# A minibinder at the glycine-rich loop of gluconokinase

A lysine at the end of a glycine-rich loop marks this site on an alphaproteobacterial gluconokinase, an enzyme that phosphorylates gluconate. Its partner here is a helical minibinder of 82 residues. All structures and binding effects below are computed, not measured.

Target sequence: MSGAVPRAIVVMGPSGCGKTTLAHALANALGWTFIEGDELHPPANRARMAAGIALSDHDREPFLDAVGDALVASPRGAVASCSALKRSYRDRLRARVGNVLFVLPMLDRSGLEQRMTSRPGHFMPVSLLESQLATLEAPTGEENACLLDGHLSGAQQVSQVLQELAACKAKNS

Starting binder: MDRIELIARLKRFAENGEDLEVIARLVRAARREFPDSDNDELNDAIDTFYGIADHPDVVPGPDDFDEVLREVVRELVRLLRQ

Co-folded model of the target and the binder:
Amino acid sequence: MSGAVPRAIVVMGPSGCGKTTLAHALANALGWTFIEGDELHPPANRARMAAGIALSDHDREPFLDAVGDALVASPRGAVASCSALKRSYRDRLRARVGNVLFVLPMLDRSGLEQRMTSRPGHFMPVSLLESQLATLEAPTGEENACLLDGHLSGAQQVSQVLQELAACKAKNS
Amino acid sequence: MDRIELIARLKRFAENGEDLEVIARLVRAARREFPDSDNDELNDAIDTFYGIADHPDVVPGPDDFDEVLREVVRELVRLLRQ
């Protein structure tokens, strides 16, 4: 295992799992670039979304490539927030980026609902939550991935990811 | 664009049921103008906006889709005013 330490992290998961906050905190802790992956859809996809038309997996390919390109373009390293719910999406990102770590804050449906409904005035369509959970293919042991307990505090989640990176660096030094 | 102007524009678009592309540009501006807004509520609201926009087929009907987006933008306005 030629374990170069990854310089790319994708914090994945359904809406409401805390992926954006974790990605931002990781980027800050590492001195890396934060990338809001979901804003990288090409104009054609945004036009379809505005028309209420579902995106196919094929439609998402240029979007995933744009996320991968943004990760590679950051020489010090980058952390992207990107749902990346299907294994095939993650495989495409790996093919483009190479050494990337996926991080998933794990919450079941009730944990996601509790996280969202405990916030005054927060809005989350139940159908979005259900669709994303049905779509989610959590990373398996063969993927380079870190599955976190989503009930941990943000600081604890950051600490565990940093420990994972530090362990990788010690093996390779 | 300052924060007061951004909030006013988001309110106007939330009230009028505006073009998703215009609202998405304003949400991106909100992220960039408030880097210390890495709190969970704002980030979850922005993440929910992108989730809805990315999955228009899971929200009932086109009229309901616009109303759902307006609700999320109203939440963003509230959070940006804090």
């Amino acid at each position: 295992m030629s374990g170069a330490v990854p310089r790319a992290i994708v914090v994945m998961g359904p809406s409401g799992c805390g992926k954006t906050t974790l990605a931002h905190a990781l980027a800050n802790a590492l001195g890396w670039t934060f990338i809001e992956g979901d804003e990288l859809h090409p104009p054609a996809n945004r036009a379809r979304m505005a028309a209420g038309i579902a995106l196919s997996d094929h439609d998402r390919e240029p979007f995933l490539d744009a996320v991968g390109d943004a990760l590679v373009a950051s020489p010090r390293g980058a952390v992207a927030s990107c749902s990346a719910l299907k294994r095939s999406y993650r495989d495409r990102l790996r093919a483009r980026v190479g050494n990337v770590l996926f991080v998933l804050p794990m919450l079941d449906r009730s944990g996601l609902e509790q996280r969202m409904t405990s916030r005054p005035g927060h809005f989350m369509p139940v159908s979005l939550l259900e669709s994303q959970l049905a779509t989610l293919e959590a990373p398996t042991g063969e993927e380079n991935a870190c599955l976190l307990d989503g009930h941990l505090s943000g600081a604890q989640q950051v600490s565990q990811v940093l420990q994972e990176l530090a362990a990788c660096k010690a093996k390779n030094s | 664009m300052d924060r007061i102007e951004l909030i006013a524009r988001l309110k106007r678009f939330a009230e009028n049921g505006e073009d998703l592309e215009v609202i998405a540009r304003l949400v991106r501006a909100a992220r960039r103008e408030f880097p210390d807004s890495d709190n969970d509520e704002l980030n979850d609201a922005i993440d929910t906006f992108y989730g809805i926009a990315d999955h228009p087929d899971v929200v009932p009907g086109p009229d309901d889709f616009d109303e759902v987006l307006r609700e999320v933008v109203r939440e963003l306005v509230r959070l940006l005013r804090q």

Each step makes substitutions in the reference, the best binder so far, and is judged against it.

## Step 1

With Asp47 to Asn, Pro56 to Ser and Glu75 to Asp, predicted affinity is reduced. In the reference, Asp47 on the binder's third helix pairs with target Lys19 and hydrogen-bonds to the Gly16 backbone. Binder Pro56 touches target Gly52, while Glu75 hydrogen-bonds to target His122 and the Phe123 backbone. The variant has no reliable placement. Lost charge, a looser loop or shorter reach could each be responsible, and the reference stands.

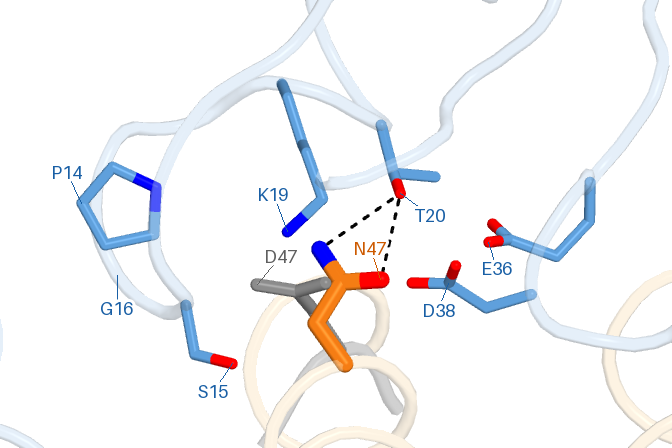
Asp47 to Asn near target Ser15, Gly16 and Lys19, with the old side chain gray, the new one orange and target residues blue. Dashes in these pictures mark polar contacts in a single prediction; some don't hold up in repeat predictions, and the text doesn't count them.

## Step 2

Ala53 to Gly, His55 to Lys and Phe65 to Tyr together weaken predicted affinity. Binder Ala53 and Phe65 only graze target Met49, and loop residue His55 rests against target Leu128. The variant cannot be positioned with confidence and is dropped. Glycine may destabilize the third helix, or lysine may be repelled by target Arg60.

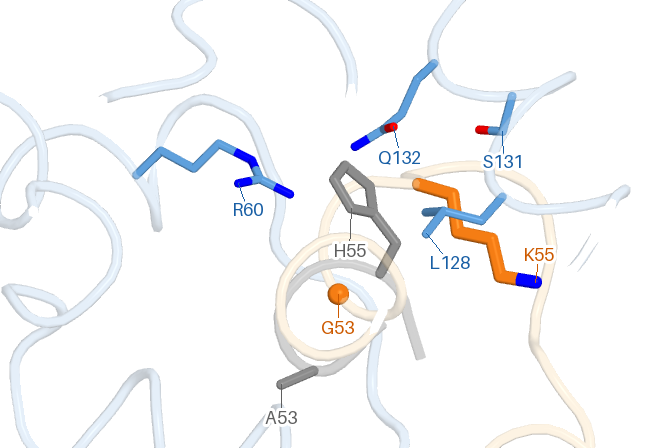
His55 to Lys and Ala53 to Gly, overlaid on the earlier pose near target Arg60, Leu128 and Ser131.

## Step 3

If the binder takes Asn43 to Gln and Asp44 to Tyr, the complex is expected to form far less readily. On the third helix, Asn43 touches target Thr20 and hydrogen-bonds to Thr21, while Asp44 forms salt bridges with target Arg115 and Arg119. Tyrosine replaces that compact charge with a bulky neutral ring, a plausible reason why no dependable pose emerges. Neither substitution is kept.

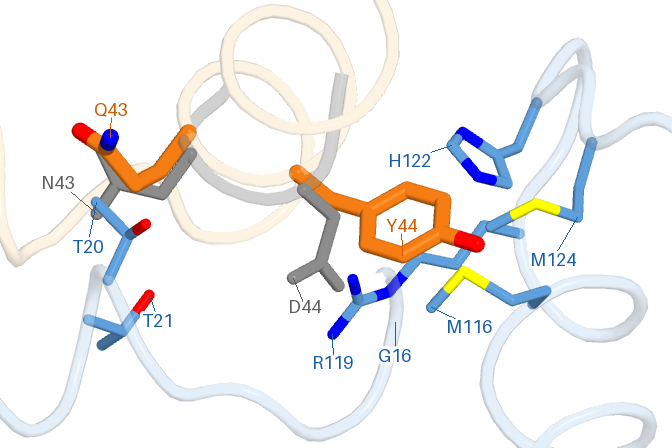
Asp44 to Tyr and Asn43 to Gln, overlaid on the earlier pose near target Thr20, Thr21 and Arg119.

## Step 4

For Leu20 to Met and Arg28 to His, both on the second helix, the computed binding verdict is steady. Met20 keeps leucine's contact with target Ala50 but loses Met49. His28 escapes arginine's like-charge approach to target Arg46, touches Asp38 and hydrogen-bonds to Glu39. Gains and losses may cancel, and the reference stays.

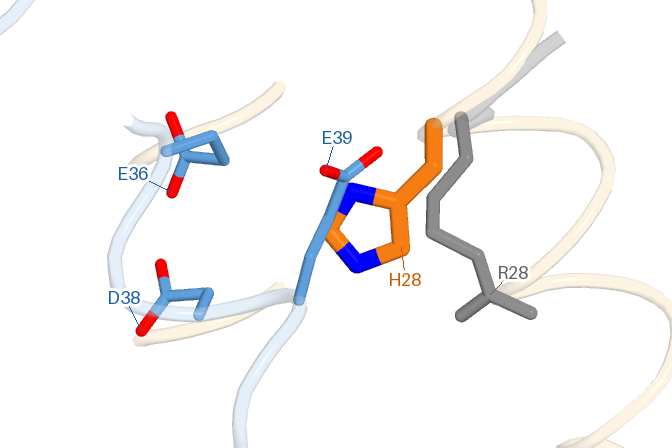
Arg28 to His beside target Glu36, Asp38 and Glu39.

## Step 5

After Pro35 to Ala, Asp54 to Glu and His55 to Glu, predicted affinity improves. Proline only brushes target His24, whereas Ala35 makes a backbone hydrogen bond to it. Glu54 retains aspartate's links to target His41 and Arg60 and adds side-chain contact and a backbone hydrogen bond with target Leu55, despite nearing the like charge of Asp38. Binder Glu55 trades contact with Leu128 for a hydrogen bond to Ser131. Any of these may help, and all enter the reference.

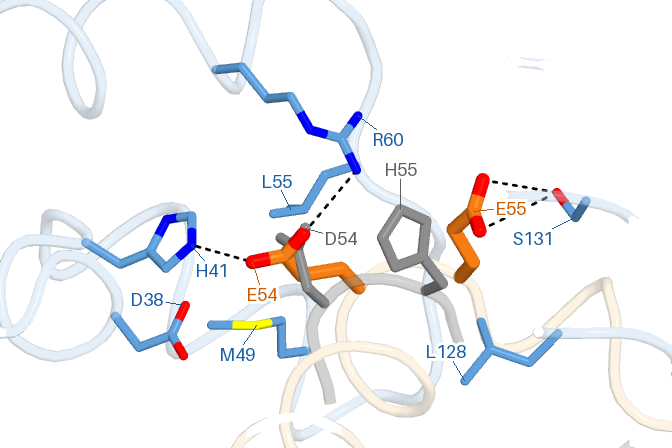
Asp54 to Glu and His55 to Glu near target His41, Leu55, Arg60 and Ser131.

## Step 6

Arg31 to Tyr with Asp44 to Tyr greatly weakens predicted affinity, and both are discarded. Arg31, on the binder's second helix, pairs with target Glu36, and Asp44 with the target arginines. The variant gives up these charges and has no trustworthy pose. Tyr44 is shared with step 3, which makes it the leading suspect, although it never appears alone.

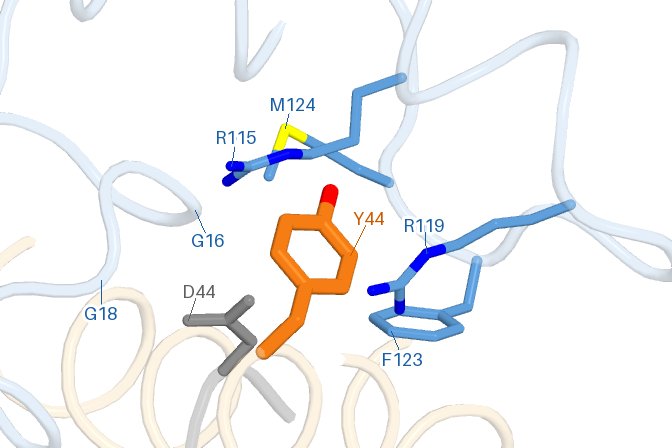
Asp44 to Tyr near target Gly16, Arg115 and Arg119.

## Step 7

Given Ile52 to Ala and Glu54 to Asp, the complex is predicted to form much less readily. Its geometry is uncertain, and the reference holds. Both third-helix side chains shorten: Ile52 had leaned on target Pro125, and Glu54 on target Leu55. Since the starting binder accommodates Asp54, losing the nonpolar bulk of Ile52 seems the likelier cause.

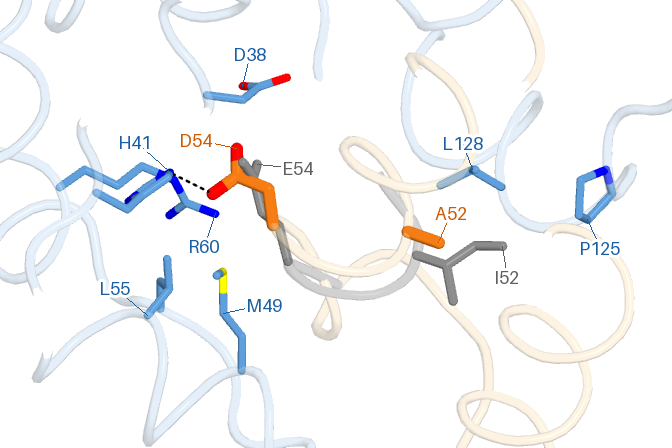
Glu54 to Asp and Ile52 to Ala near target His41, Leu55, Arg60 and Pro125.

## Step 8

For Asp40 to Glu and Ala53 to Leu, modelled binding is about level. On the third helix, Glu40 keeps aspartate's salt bridge to target Arg115 but loses Thr21 and Arg119. Binder Glu41 now pairs with Arg119, perhaps compensating. Leu53 meets target Met49, as alanine does. The pair is not adopted.

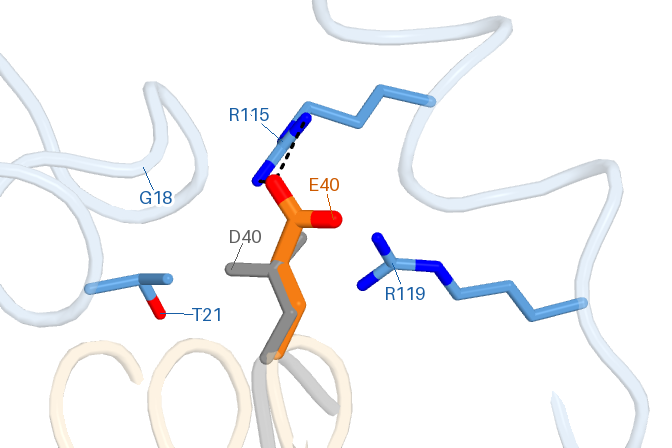
Asp40 to Glu near target Thr21, Arg115 and Arg119.

## Step 9

Following Ala35 to Asp, Asp40 to Asn and Thr48 to Leu, predicted affinity falls. Asp35 loses the hydrogen bond to target His24. Asn40 still holds target Thr21, but the arginine salt bridges go without replacement. Position 48 shifts from target Met124 to Met116, and the fourth helix loses hydrogen bonds to the target backbone. The cost may be shared, and the variant is set aside.

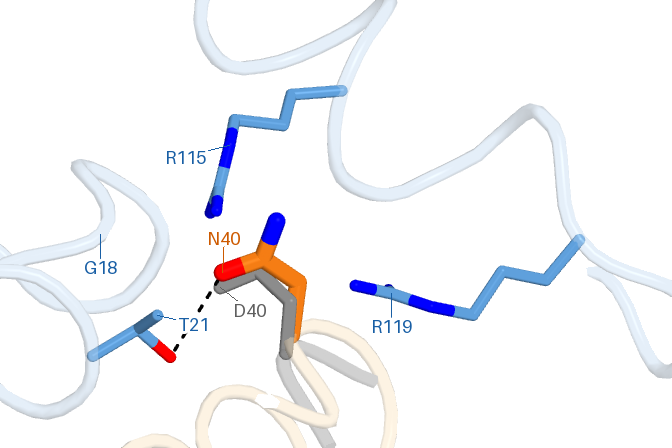
Asp40 to Asn near target Thr21, Arg115 and Arg119.

## Step 10

Leu20 to Val, Thr48 to Ile and Ala53 to Leu strengthen predicted affinity and are carried forward. Val20 and Leu53 preserve contacts with target Ala50 and Met49 respectively. Ile48 keeps threonine's partner, target Met124, and adds Ser15 and Phe123. Replacing a hydroxyl with hydrocarbon plausibly suits this largely nonpolar patch. Branching may matter too, since leucine sits differently in step 9, but neither is tested alone.

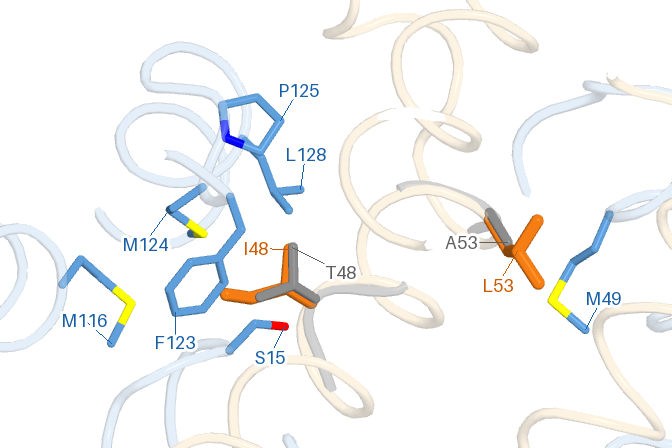
Thr48 to Ile and Ala53 to Leu near target Ser15, Met49, Phe123 and Met124.

## Step 11

If the binder's loop takes Pro56 to Ala and Val59 to Phe, the complex is expected to form more readily. Ala56 keeps target Gly52 but gives up proline's contacts with Ile53 and Ala54. Valine barely reaches target Ser127, whereas Phe59 lies against Pro125, and aromatic rings often pair well with proline. Binder Glu55 also gains a hydrogen bond to target Gln132. This becomes the reference.

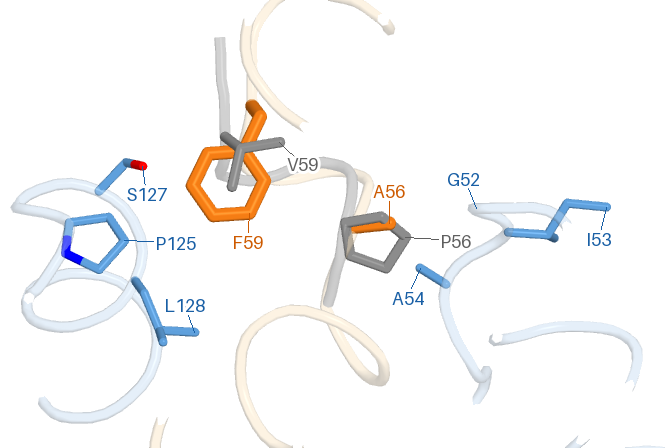
Pro56 to Ala and Val59 to Phe near target Gly52, Pro125 and Ser127.

## Step 12

For Ala24 to Met and Val68 to Ser, the computed verdict is improved binding. Ala24 has no lasting contact, while the long, flexible Met24 reaches from the second helix to target Arg46, Met49 and Ala50. On the fourth helix, position 68 moves from target Pro125 to Phe123. Binder Arg28 also gains a salt bridge to target Glu39. Methionine's added coverage is a plausible explanation, and both substitutions are retained.

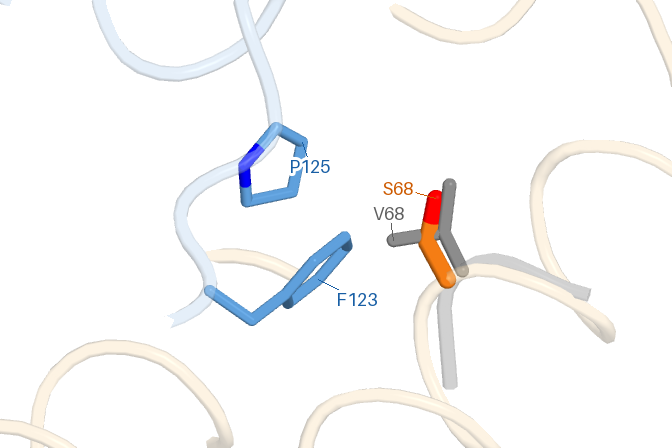
Val68 to Ser beside target Phe123 and Pro125.

## Step 13

After Asp40 to Pro, Glu41 to Asp and Pro62 to Leu, predicted affinity is essentially unchanged. Pro40 still touches target Thr21 but loses aspartate's hydrogen bond and salt bridges. Asp41 turns a simple contact with target Arg119 into a salt bridge, and Leu62 newly reaches target Gly52. As in step 8, a neighboring acid may compensate. The reference remains.

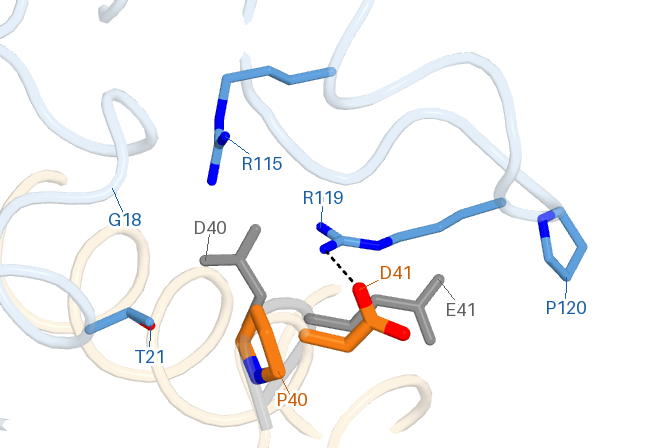
Asp40 to Pro and Glu41 to Asp near target Thr21, Arg115 and Arg119.

## Step 14

Asp36 to Asn and Asp57 to Gly, both in loops, leave predicted affinity much as it is and are not kept. Position 36 skims target His24 either way, and Gly57 loses most of the contact with target Ala54. Binder Glu55 exchanges target Ser131 for Arg60, and binder Arg28 releases Glu39. Neither aspartate appears essential.

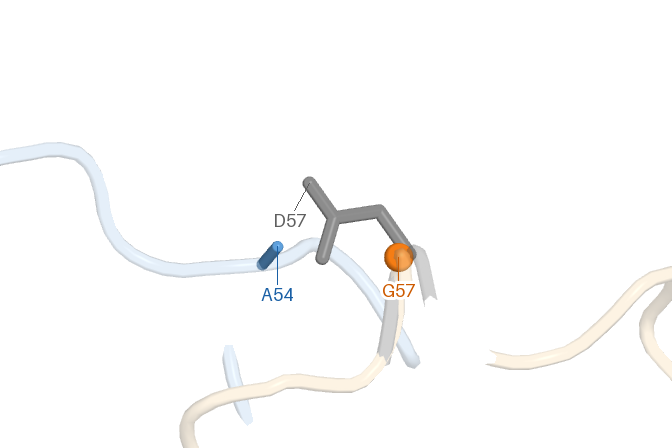
Asp57 to Gly beside target Ala54.

## Step 15

With Glu21 to Met and Ile52 to Val, the complex is predicted to form about as readily, so the reference stays. Met21, on the second helix, rests against target Arg46 and Ala50, where glutamate now makes little contact. Val52 preserves the contact with target Pro125, suggesting that a smaller branched side chain can serve here.

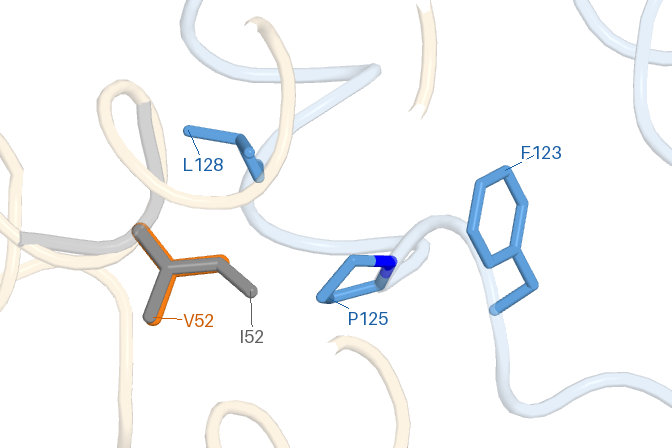
Ile52 to Val near target Phe123, Pro125 and Leu128.

## The resulting binder

The best design comes from step 12 and combines the substitutions of steps 5, 10, 11 and 12. Its predicted binding is far better than that of the start, and its interface is modelled with confidence.

Final binder: MDRIELIARLKRFAENGEDVEVIMRLVRAARREFADSDNDELNDAIDIFYGILEEADVFPGPDDFDESLREVVRELVRLLRQ

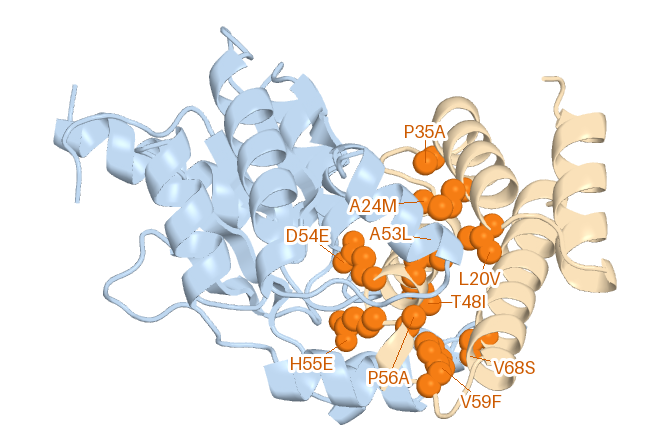
The final complex, with the target pale blue, the binder pale orange and side chains that differ from the start as orange spheres.

## What the target asks of a binder

The predictions favor an acidic face on the third helix: Asp47 toward target Lys19, Asp44 and an acid at 40 or 41 toward Arg115 and Arg119, and Glu54 toward His41 and Arg60. Binder Asn43 and Glu55 supply hydrogen bonds, while Arg28 and Arg31 meet the target's acidic patch at Glu36, Asp38 and Glu39.

They also favor nonpolar side chains alongside these charges: Ile48 against target Met124, isoleucine or valine at 52 and Phe59 against Pro125, and Met24 and Leu53 around Met49.

The predictions discourage tyrosine at 44, alanine at 52 and uncompensated loss of charge at 40, and more tentatively asparagine at 47 and lysine at 55. Because every step combines substitutions, each preference for a single position remains an inference.